# Design review: a nanobody against YafQ

The nanobody covers a largely helical surface of the bacterial mRNA interferase YafQ, together with neighboring strand residues and a short loop. Aromatic, aliphatic and methionine side chains make up much of this surface, with a few polar and charged groups among them.

Target sequence: MYTLRMQGKFKRDLKLCAKRGYDMSLMWYAAGMLYETGILPPMYLTHRLKGKFSGYYECHITPDWLLIWYISGNEIVFVSTGTHSDLLDR

Starting nanobody: QWQLVESGGGLVQAGGSLRLSCTASGFTVRNILMGWYRQTAGNEREWVAFINSNGGTIYADSVKGRFTISRDNAKNTVYLQMNSLKPEDTAVYYCATIVFEDFLKFEPETYWGQGTPVTVSS

Folding the sequences together gives this model.
Amino acid sequence: MYTLRMQGKFKRDLKLCAKRGYDMSLMWYAAGMLYETGILPPMYLTHRLKGKFSGYYECHITPDWLLIWYISGNEIVFVSTGTHSDLLDR
Amino acid sequence: QWQLVESGGGLVQAGGSLRLSCTASGFTVRNILMGWYRQTAGNEREWVAFINSNGGTIYADSVKGRFTISRDNAKNTVYLQMNSLKPEDTAVYYCATIVFEDFLKFEPETYWGQGTPVTVSS
Repeated sequence: MYTLRMQGKFKRDLKLCAKRGYDMSLMWYAAGMLYETGILPPMYLTHRLKGKFSGYYECHITPDWLLIWYISGNEIVFVSTGTHSDLLDR
Repeated sequence: QWQLVESGGGLVQAGGSLRLSCTASGFTVRNILMGWYRQTAGNEREWVAFINSNGGTIYADSVKGRFTISRDNAKNTVYLQMNSLKPEDTAVYYCATIVFEDFLKFEPETYWGQGTPVTVSS
């Protein structure tokens, strides 16, 4: 199993998702599977990002709800989460 | 308080099948991710399969295609169907659940059952 870490941006993103009324249990299922295994079921459509975000992973908690993380050694670092619109301003 | 009760382990010949079950009980069961680990003598526990409440499943490469995890939400029970068993599948199998009790703590907590031994003879 992995050690989980959250970046400051990710913590703020989670609070926004909760205020928007998202089902946060869906995030906890994904985080739990990553914690235990480092991978997600195919329905999450996990893929690697390219360019300046090379080495990062992205998945879909729901079709409009993205999760971004990277793996460093035995550590999973959650970077950001939110809608496509929230993440396009990078 | 979480309580996990496993059953279904035993002795089986190579090529045979076993079905393990695990029932979670206690308070309100929220945000439960359930699964199975196994432990061979002298090694750390390794994950085998997990299932979320929406039916999403993942399997370790060593069991993919041979093991199937399923759940019965009405009984709060998770099953592991183990087919085409091999001697290297011999281990103590542990039911596990992962809980985020306090989101701000950052750390999931894993709760374990007592384990059920499985022996696969050649």

Every verdict on binding here rests on a computed assessment of a predicted structure, and nothing is measured. Residues are numbered sequentially along each chain, without an antibody numbering scheme. Each step makes one mutation in the parent sequence, the best nanobody so far.

## Step 1: Thr110→Asn

In the binder's CDR3, Thr110 hydrogen-bonds to target Glu36. Asparagine comes out about level with the parent sequence in the prediction, so threonine stays. Asn110 makes the same bond, which probably explains the tie, although binder Ile58 loses target Pro41.

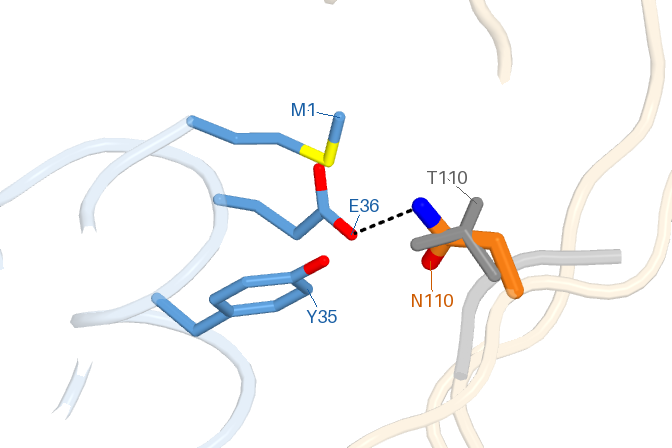
Thr110→Asn beside target Met1, Tyr35 and Glu36, with the old side chain gray, the new one orange and target residues blue. Only one of the repeated predictions is pictured each time, with dashes for its possible hydrogen bonds; only those that persist from model to model count as bonds in the text.

## Step 2: Phe50→Asn

Phe50 of CDR2 rests against target Glu36 and Thr37. The prediction puts the asparagine variant behind, and it is dropped. The nanobody can no longer be placed with confidence, suggesting that a small polar amide cannot replace the ring's nonpolar packing.

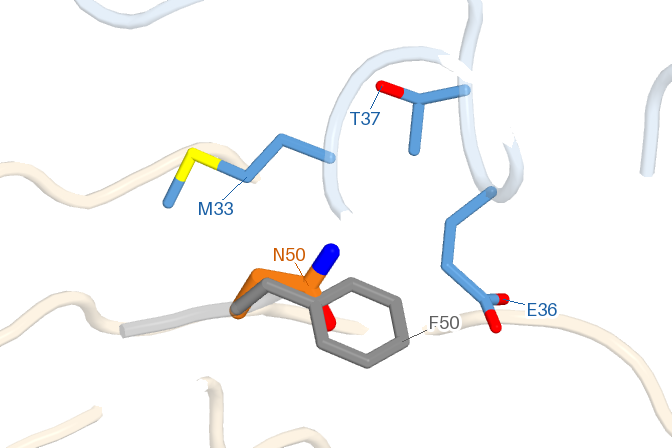
Phe50→Asn with target Met33, Glu36 and Thr37.

## Step 3: Phe103→Tyr

Phe103 in CDR3 lies against target Trp28. Tyrosine comes out roughly even in the prediction and is not kept. Its ring still meets Trp28, so the added hydroxyl appears to matter little, though binder Phe100 loses target Leu4.

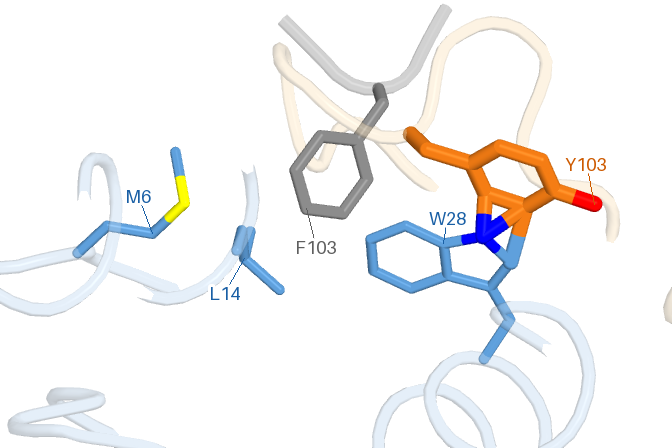
Phe103→Tyr near target Met6, Leu14 and Trp28.

## Step 4: Asn31→His

Asn31 of CDR1 only grazes target Tyr29. Histidine is predicted neither ahead nor behind, leaving the parent sequence unchanged. His31 contacts target Ser25 and Tyr29 and makes a backbone hydrogen bond to the latter, while binder Ile58 loses target Pro41. The added contacts bring no evident net benefit.

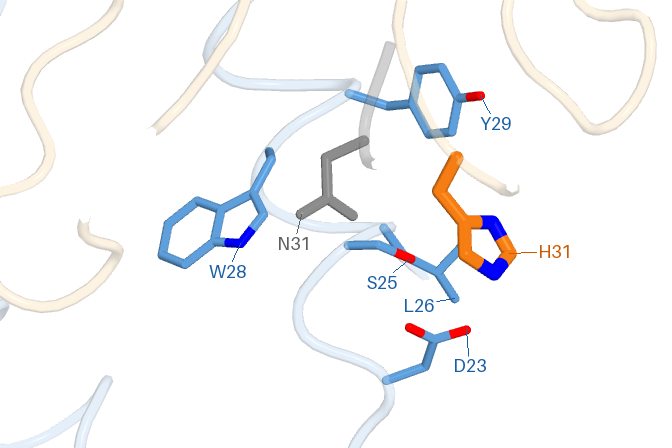
Asn31→His with target Ser25, Tyr29 and their neighbors.

## Step 5: Ile58→Tyr

Ile58 in CDR2 touches target Met33, Thr37 and Pro41, where a helix gives way to a loop. With tyrosine, the design comes out far behind in the prediction and is discarded. No reliable binding arrangement emerges, possibly because the long, rigid side chain does not fit this junction.

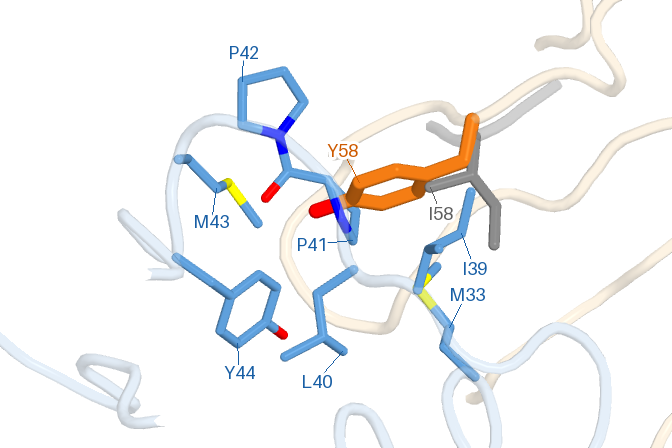
Ile58→Tyr laid onto the parent's pose, near target Met33, Leu40 and Pro41.

## Step 6: Ile32→Arg

Ile32 of CDR1 makes only glancing contact with target Tyr29. Arginine comes out ahead in the prediction and enters the parent sequence. Arg32 is just as peripheral, but binder Asn31 gains a backbone hydrogen bond to Tyr29, while binder Thr110 loses its bond to target Glu36. The benefit may be indirect, through the shape of CDR1, since arginine's own contacts do not explain it.

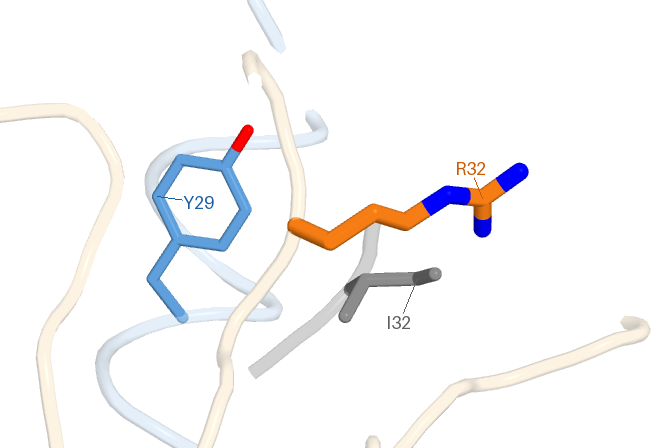
Ile32→Arg beside target Tyr29.

## Step 7: Asn54→Leu

In CDR2, Asn54 sits against target Met43. The prediction places leucine ahead, and the mutation is carried forward. Leu54 keeps Met43 and also reaches target Leu26. A nonpolar side chain likely suits these two hydrophobic neighbors better than an amide does.

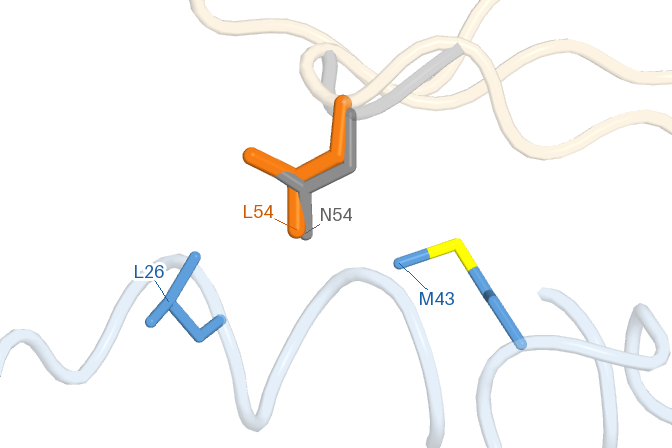
Asn54→Leu with target Leu26 and Met43.

## Step 8: Phe106→Leu

Phe106 of CDR3 now nestles among target strand residues Leu4, Met6 and Phe78 and helix residues Phe10, Leu14, Trp28 and Ala31. Leucine finishes about level in the prediction, and phenylalanine stays. Leu106 retains Leu4, Met6, Trp28 and Phe78, while binder Ile98 loses target Glu36. A smaller hydrophobic group apparently fills enough of this pocket.

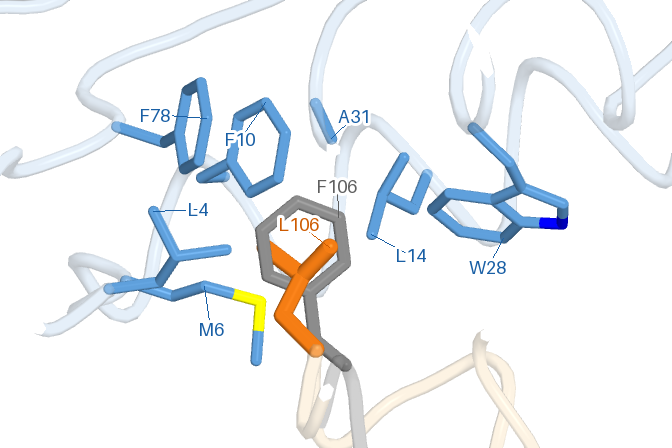
Phe106→Leu among target Leu4, Met6, Phe10, Leu14, Trp28, Ala31 and Phe78.

## Step 9: Ile58→Phe

Binder Ile58 at this point contacts target Met33, Thr37, Leu40 and Pro41. Phenylalanine falls far behind in the prediction and is set aside. As with tyrosine, the modelled placement is uncertain, which implicates the aromatic ring more than the hydroxyl.

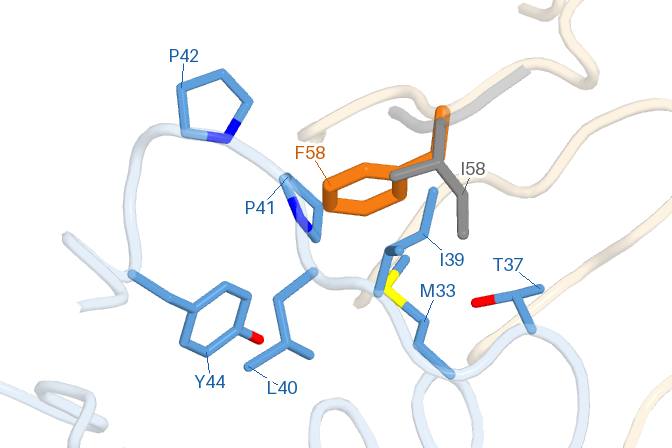
Ile58→Phe laid onto the parent's pose, near target Met33, Thr37, Leu40 and Pro41.

## Step 10: Phe103→Met

Binder Phe103 now touches target Leu14 as well as Trp28. The prediction has methionine roughly tied with the parent sequence, which stands. Met103 holds Trp28 and trades Leu14 for target Ala18 and Met24, suggesting that this patch does not require a ring.

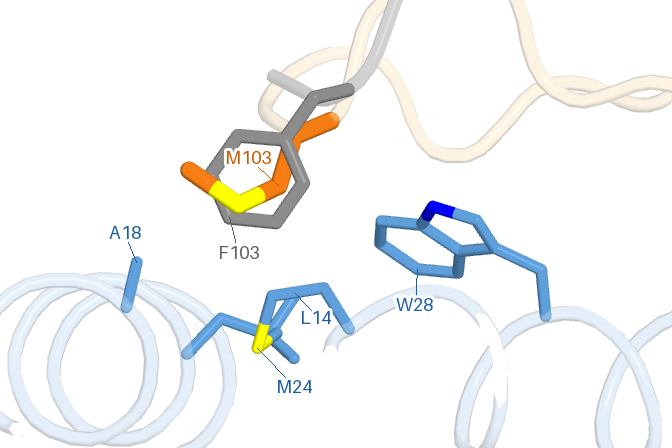
Phe103→Met with target Leu14, Ala18, Met24 and Trp28.

## Step 11: Phe50→Leu

Leucine replaces the binder's Phe50 ring against target Glu36 and Thr37. It comes out about even in the prediction and is not adopted. Leu50 contacts target Met33 and Glu36, while binder Trp47, Ile58 and Ile98 lose target Glu36, Leu40 and Gly32, respectively. Given the asparagine result, hydrophobicity seems to matter more here than aromaticity.

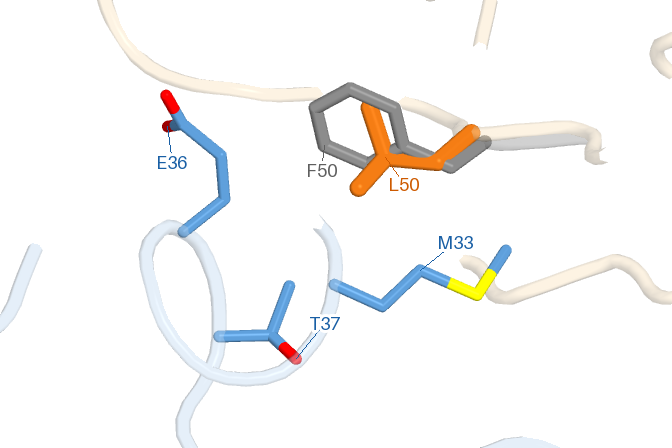
Phe50→Leu beside target Met33, Glu36 and Thr37.

## Step 12: Pro108→Met

Pro108 in CDR3 leans on target Leu4 and Tyr35. Methionine lands far behind in the prediction, so proline remains. Met108 touches the same pair, but binder Ser53 loses its hydrogen bond to target Tyr29, and binder Trp47 and Ile98 lose target Glu36 and Tyr35, respectively. Proline restricts the backbone and may hold CDR3 in a shape that seats the wider interface.

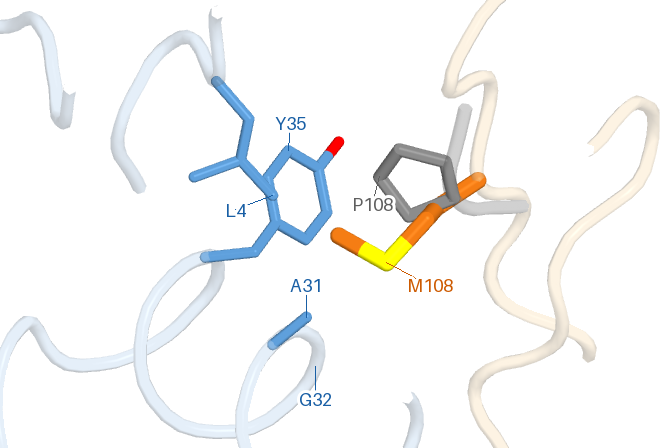
Pro108→Met with target Leu4, Ala31, Gly32 and Tyr35.

## Step 13: Gly56→Ala

Gly56 of CDR2 brushes target Met33, Pro41 and Met43. Alanine comes out behind in the prediction and is dropped. Its methyl group meets Pro41 and Met43, while binder Trp47 loses target Glu36. The loop may need glycine's backbone freedom, or it may lack room for a side chain.

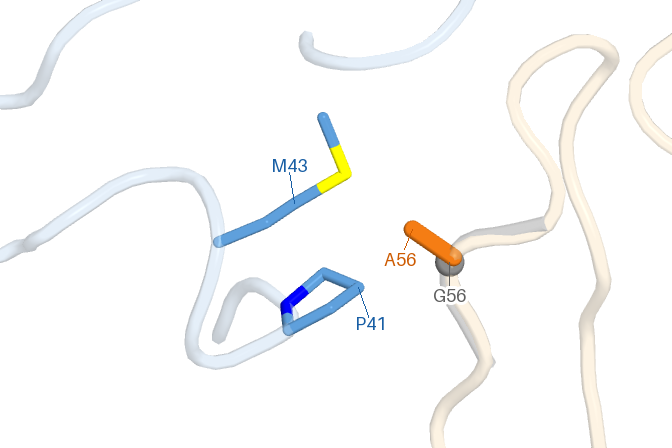
Gly56→Ala near target Pro41 and Met43.

## Step 14: Phe103→Val

This mutation shrinks binder Phe103, which contacts target Leu14 and Trp28. In the prediction valine keeps pace with the parent sequence without replacing it. Both contacts survive, consistent with a site that accepts hydrophobic groups of several shapes.

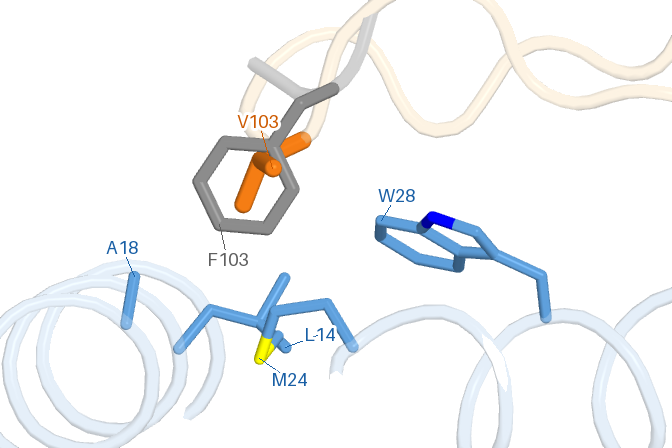
Phe103→Val with target Leu14, Ala18, Met24 and Trp28.

## Step 15: Phe50→Lys

Lysine puts a positive charge where binder Phe50 meets target Glu36 and Thr37. The variant comes out far behind in the prediction and is discarded. It has no dependable docked position. Despite the nearby glutamate, burying a charge probably costs more than a salt bridge could return.

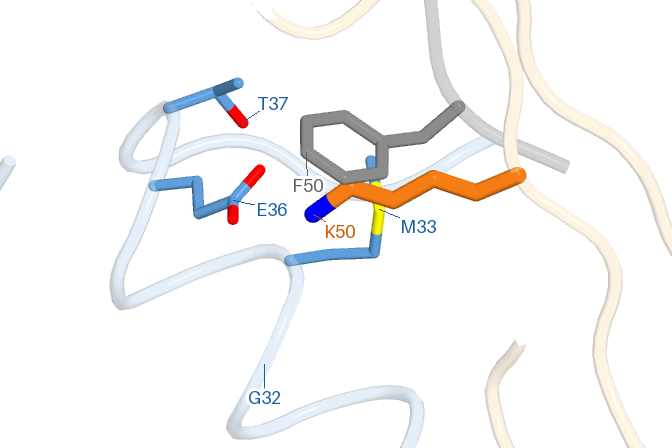
Phe50→Lys near target Gly32, Met33, Glu36 and Thr37.

## Step 16: Gly56→Glu

Binder Gly56, in faint contact with target Met33, Pro41 and Met43, becomes acidic. The prediction leaves this variant far behind, and glycine stays. Glu56 hydrogen-bonds to target Tyr44, but binder Leu54 loses target Met43, binder Trp47 loses target Glu36, and binder Ile58 exchanges target Thr37 for Ile39. The larger, charged group seems to disturb CDR2 more than alanine does.

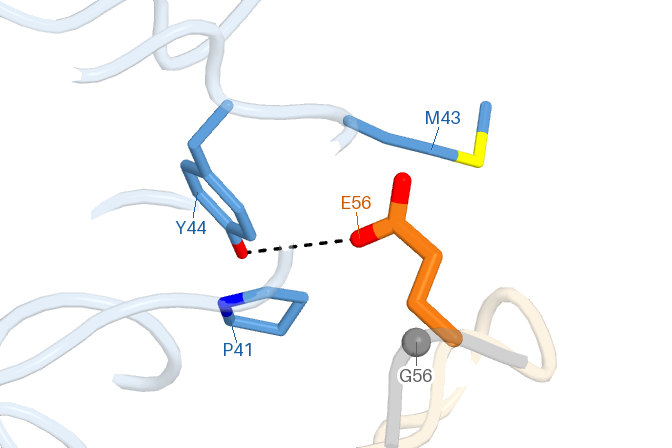
Gly56→Glu with target Pro41, Met43 and Tyr44.

## Step 17: Phe106→Tyr

A hydroxyl is added to binder Phe106, in the pocket that includes target Met6, Trp28 and Phe78. Tyrosine comes out behind in the prediction and is not kept. Tyr106 finds no consistent partner on the target, and other contacts rearrange, with binder Asn31 losing its backbone bond to target Tyr29. The pocket accepts leucine but apparently disfavors a longer, polar-tipped side chain.

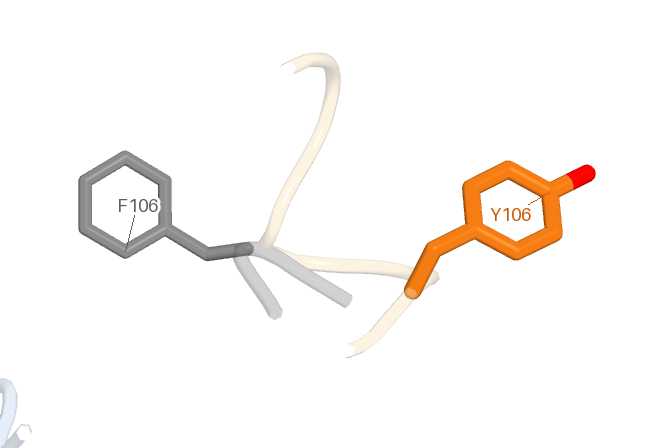
Phe106→Tyr with the parent laid onto the new pose and no target residue close enough to draw.

## Step 18: Ile58→Leu

This mutation moves the branch point of binder Ile58, which touches target Met33, Thr37, Leu40 and Pro41. Leucine pulls ahead in the prediction and joins the parent sequence. Leu58 swaps Thr37 for target Ile39, binder Phe50 gains target Met33, and binder Ile98 loses target Glu36. Leucine likely follows the target loop more closely while avoiding the bulk of a ring.

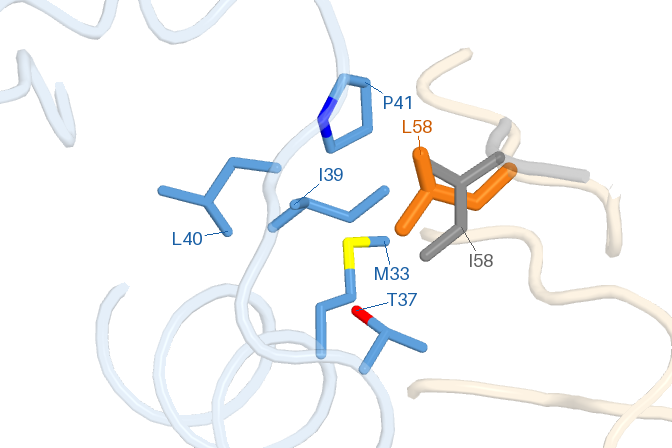
Ile58→Leu among target Met33, Thr37, Ile39, Leu40 and Pro41.

## Step 19: Ser53→Gly

Ser53 of CDR2 lies against target Tyr29 and hydrogen-bonds to it. Glycine comes out ahead in the prediction and is kept. Gly53 loses the bond and only skims Tyr29, so the contacts do not explain the gain. Added flexibility may help CDR2 settle.

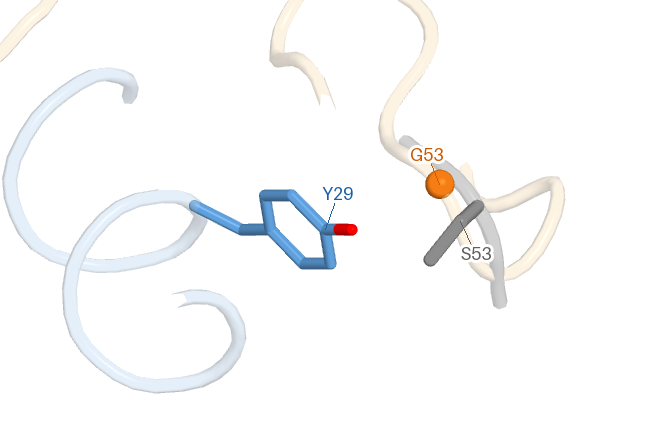
Ser53→Gly beside target Tyr29.

## The resulting design

The best design carries Ile32→Arg, Ser53→Gly, Asn54→Leu and Ile58→Leu. It comes out far ahead of the starting nanobody in the prediction, with a confidently modelled interface.

Final sequence: QWQLVESGGGLVQAGGSLRLSCTASGFTVRNRLMGWYRQTAGNEREWVAFINGLGGTLYADSVKGRFTISRDNAKNTVYLQMNSLKPEDTAVYYCATIVFEDFLKFEPETYWGQGTPVTVSS

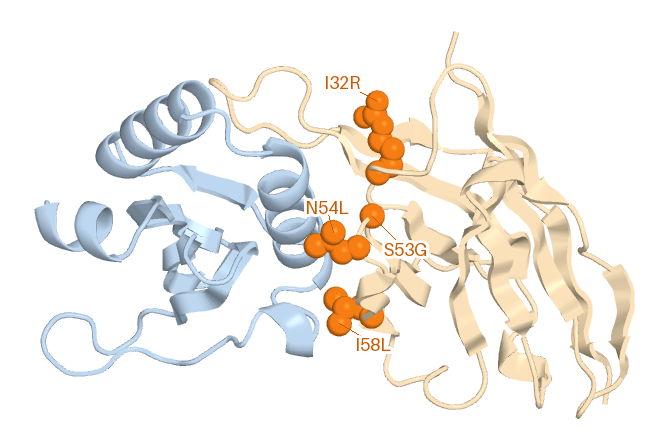
The final complex, with YafQ pale blue, the nanobody pale orange and the mutated side chains as orange spheres.

## What YafQ wants from a binder

The predictions favor hydrophobic coverage from CDR2 and CDR3. In CDR3, they favor phenylalanine or leucine at 106, in the pocket around target Met6 and Trp28, and proline at 108. Position 103 accepts phenylalanine, tyrosine, methionine or valine. In CDR2, they favor phenylalanine or leucine at 50, leucine at 54 between target Leu26 and Met43, leucine at 58 against the target loop, and glycine at 53 and 56. Arginine at 32 in CDR1 is preferred despite little direct contact. Binder Leu33, Tyr37, Trp47, Asn52, Ile98 and Phe100 also line the modelled interface but are untested.

The predictions argue against asparagine or lysine at binder position 50, aromatic rings at 58, added side chains at 56, tyrosine at 106 and methionine at 108. Overall, they reward well-fitted nonpolar side chains more consistently than extra hydrogen bonds.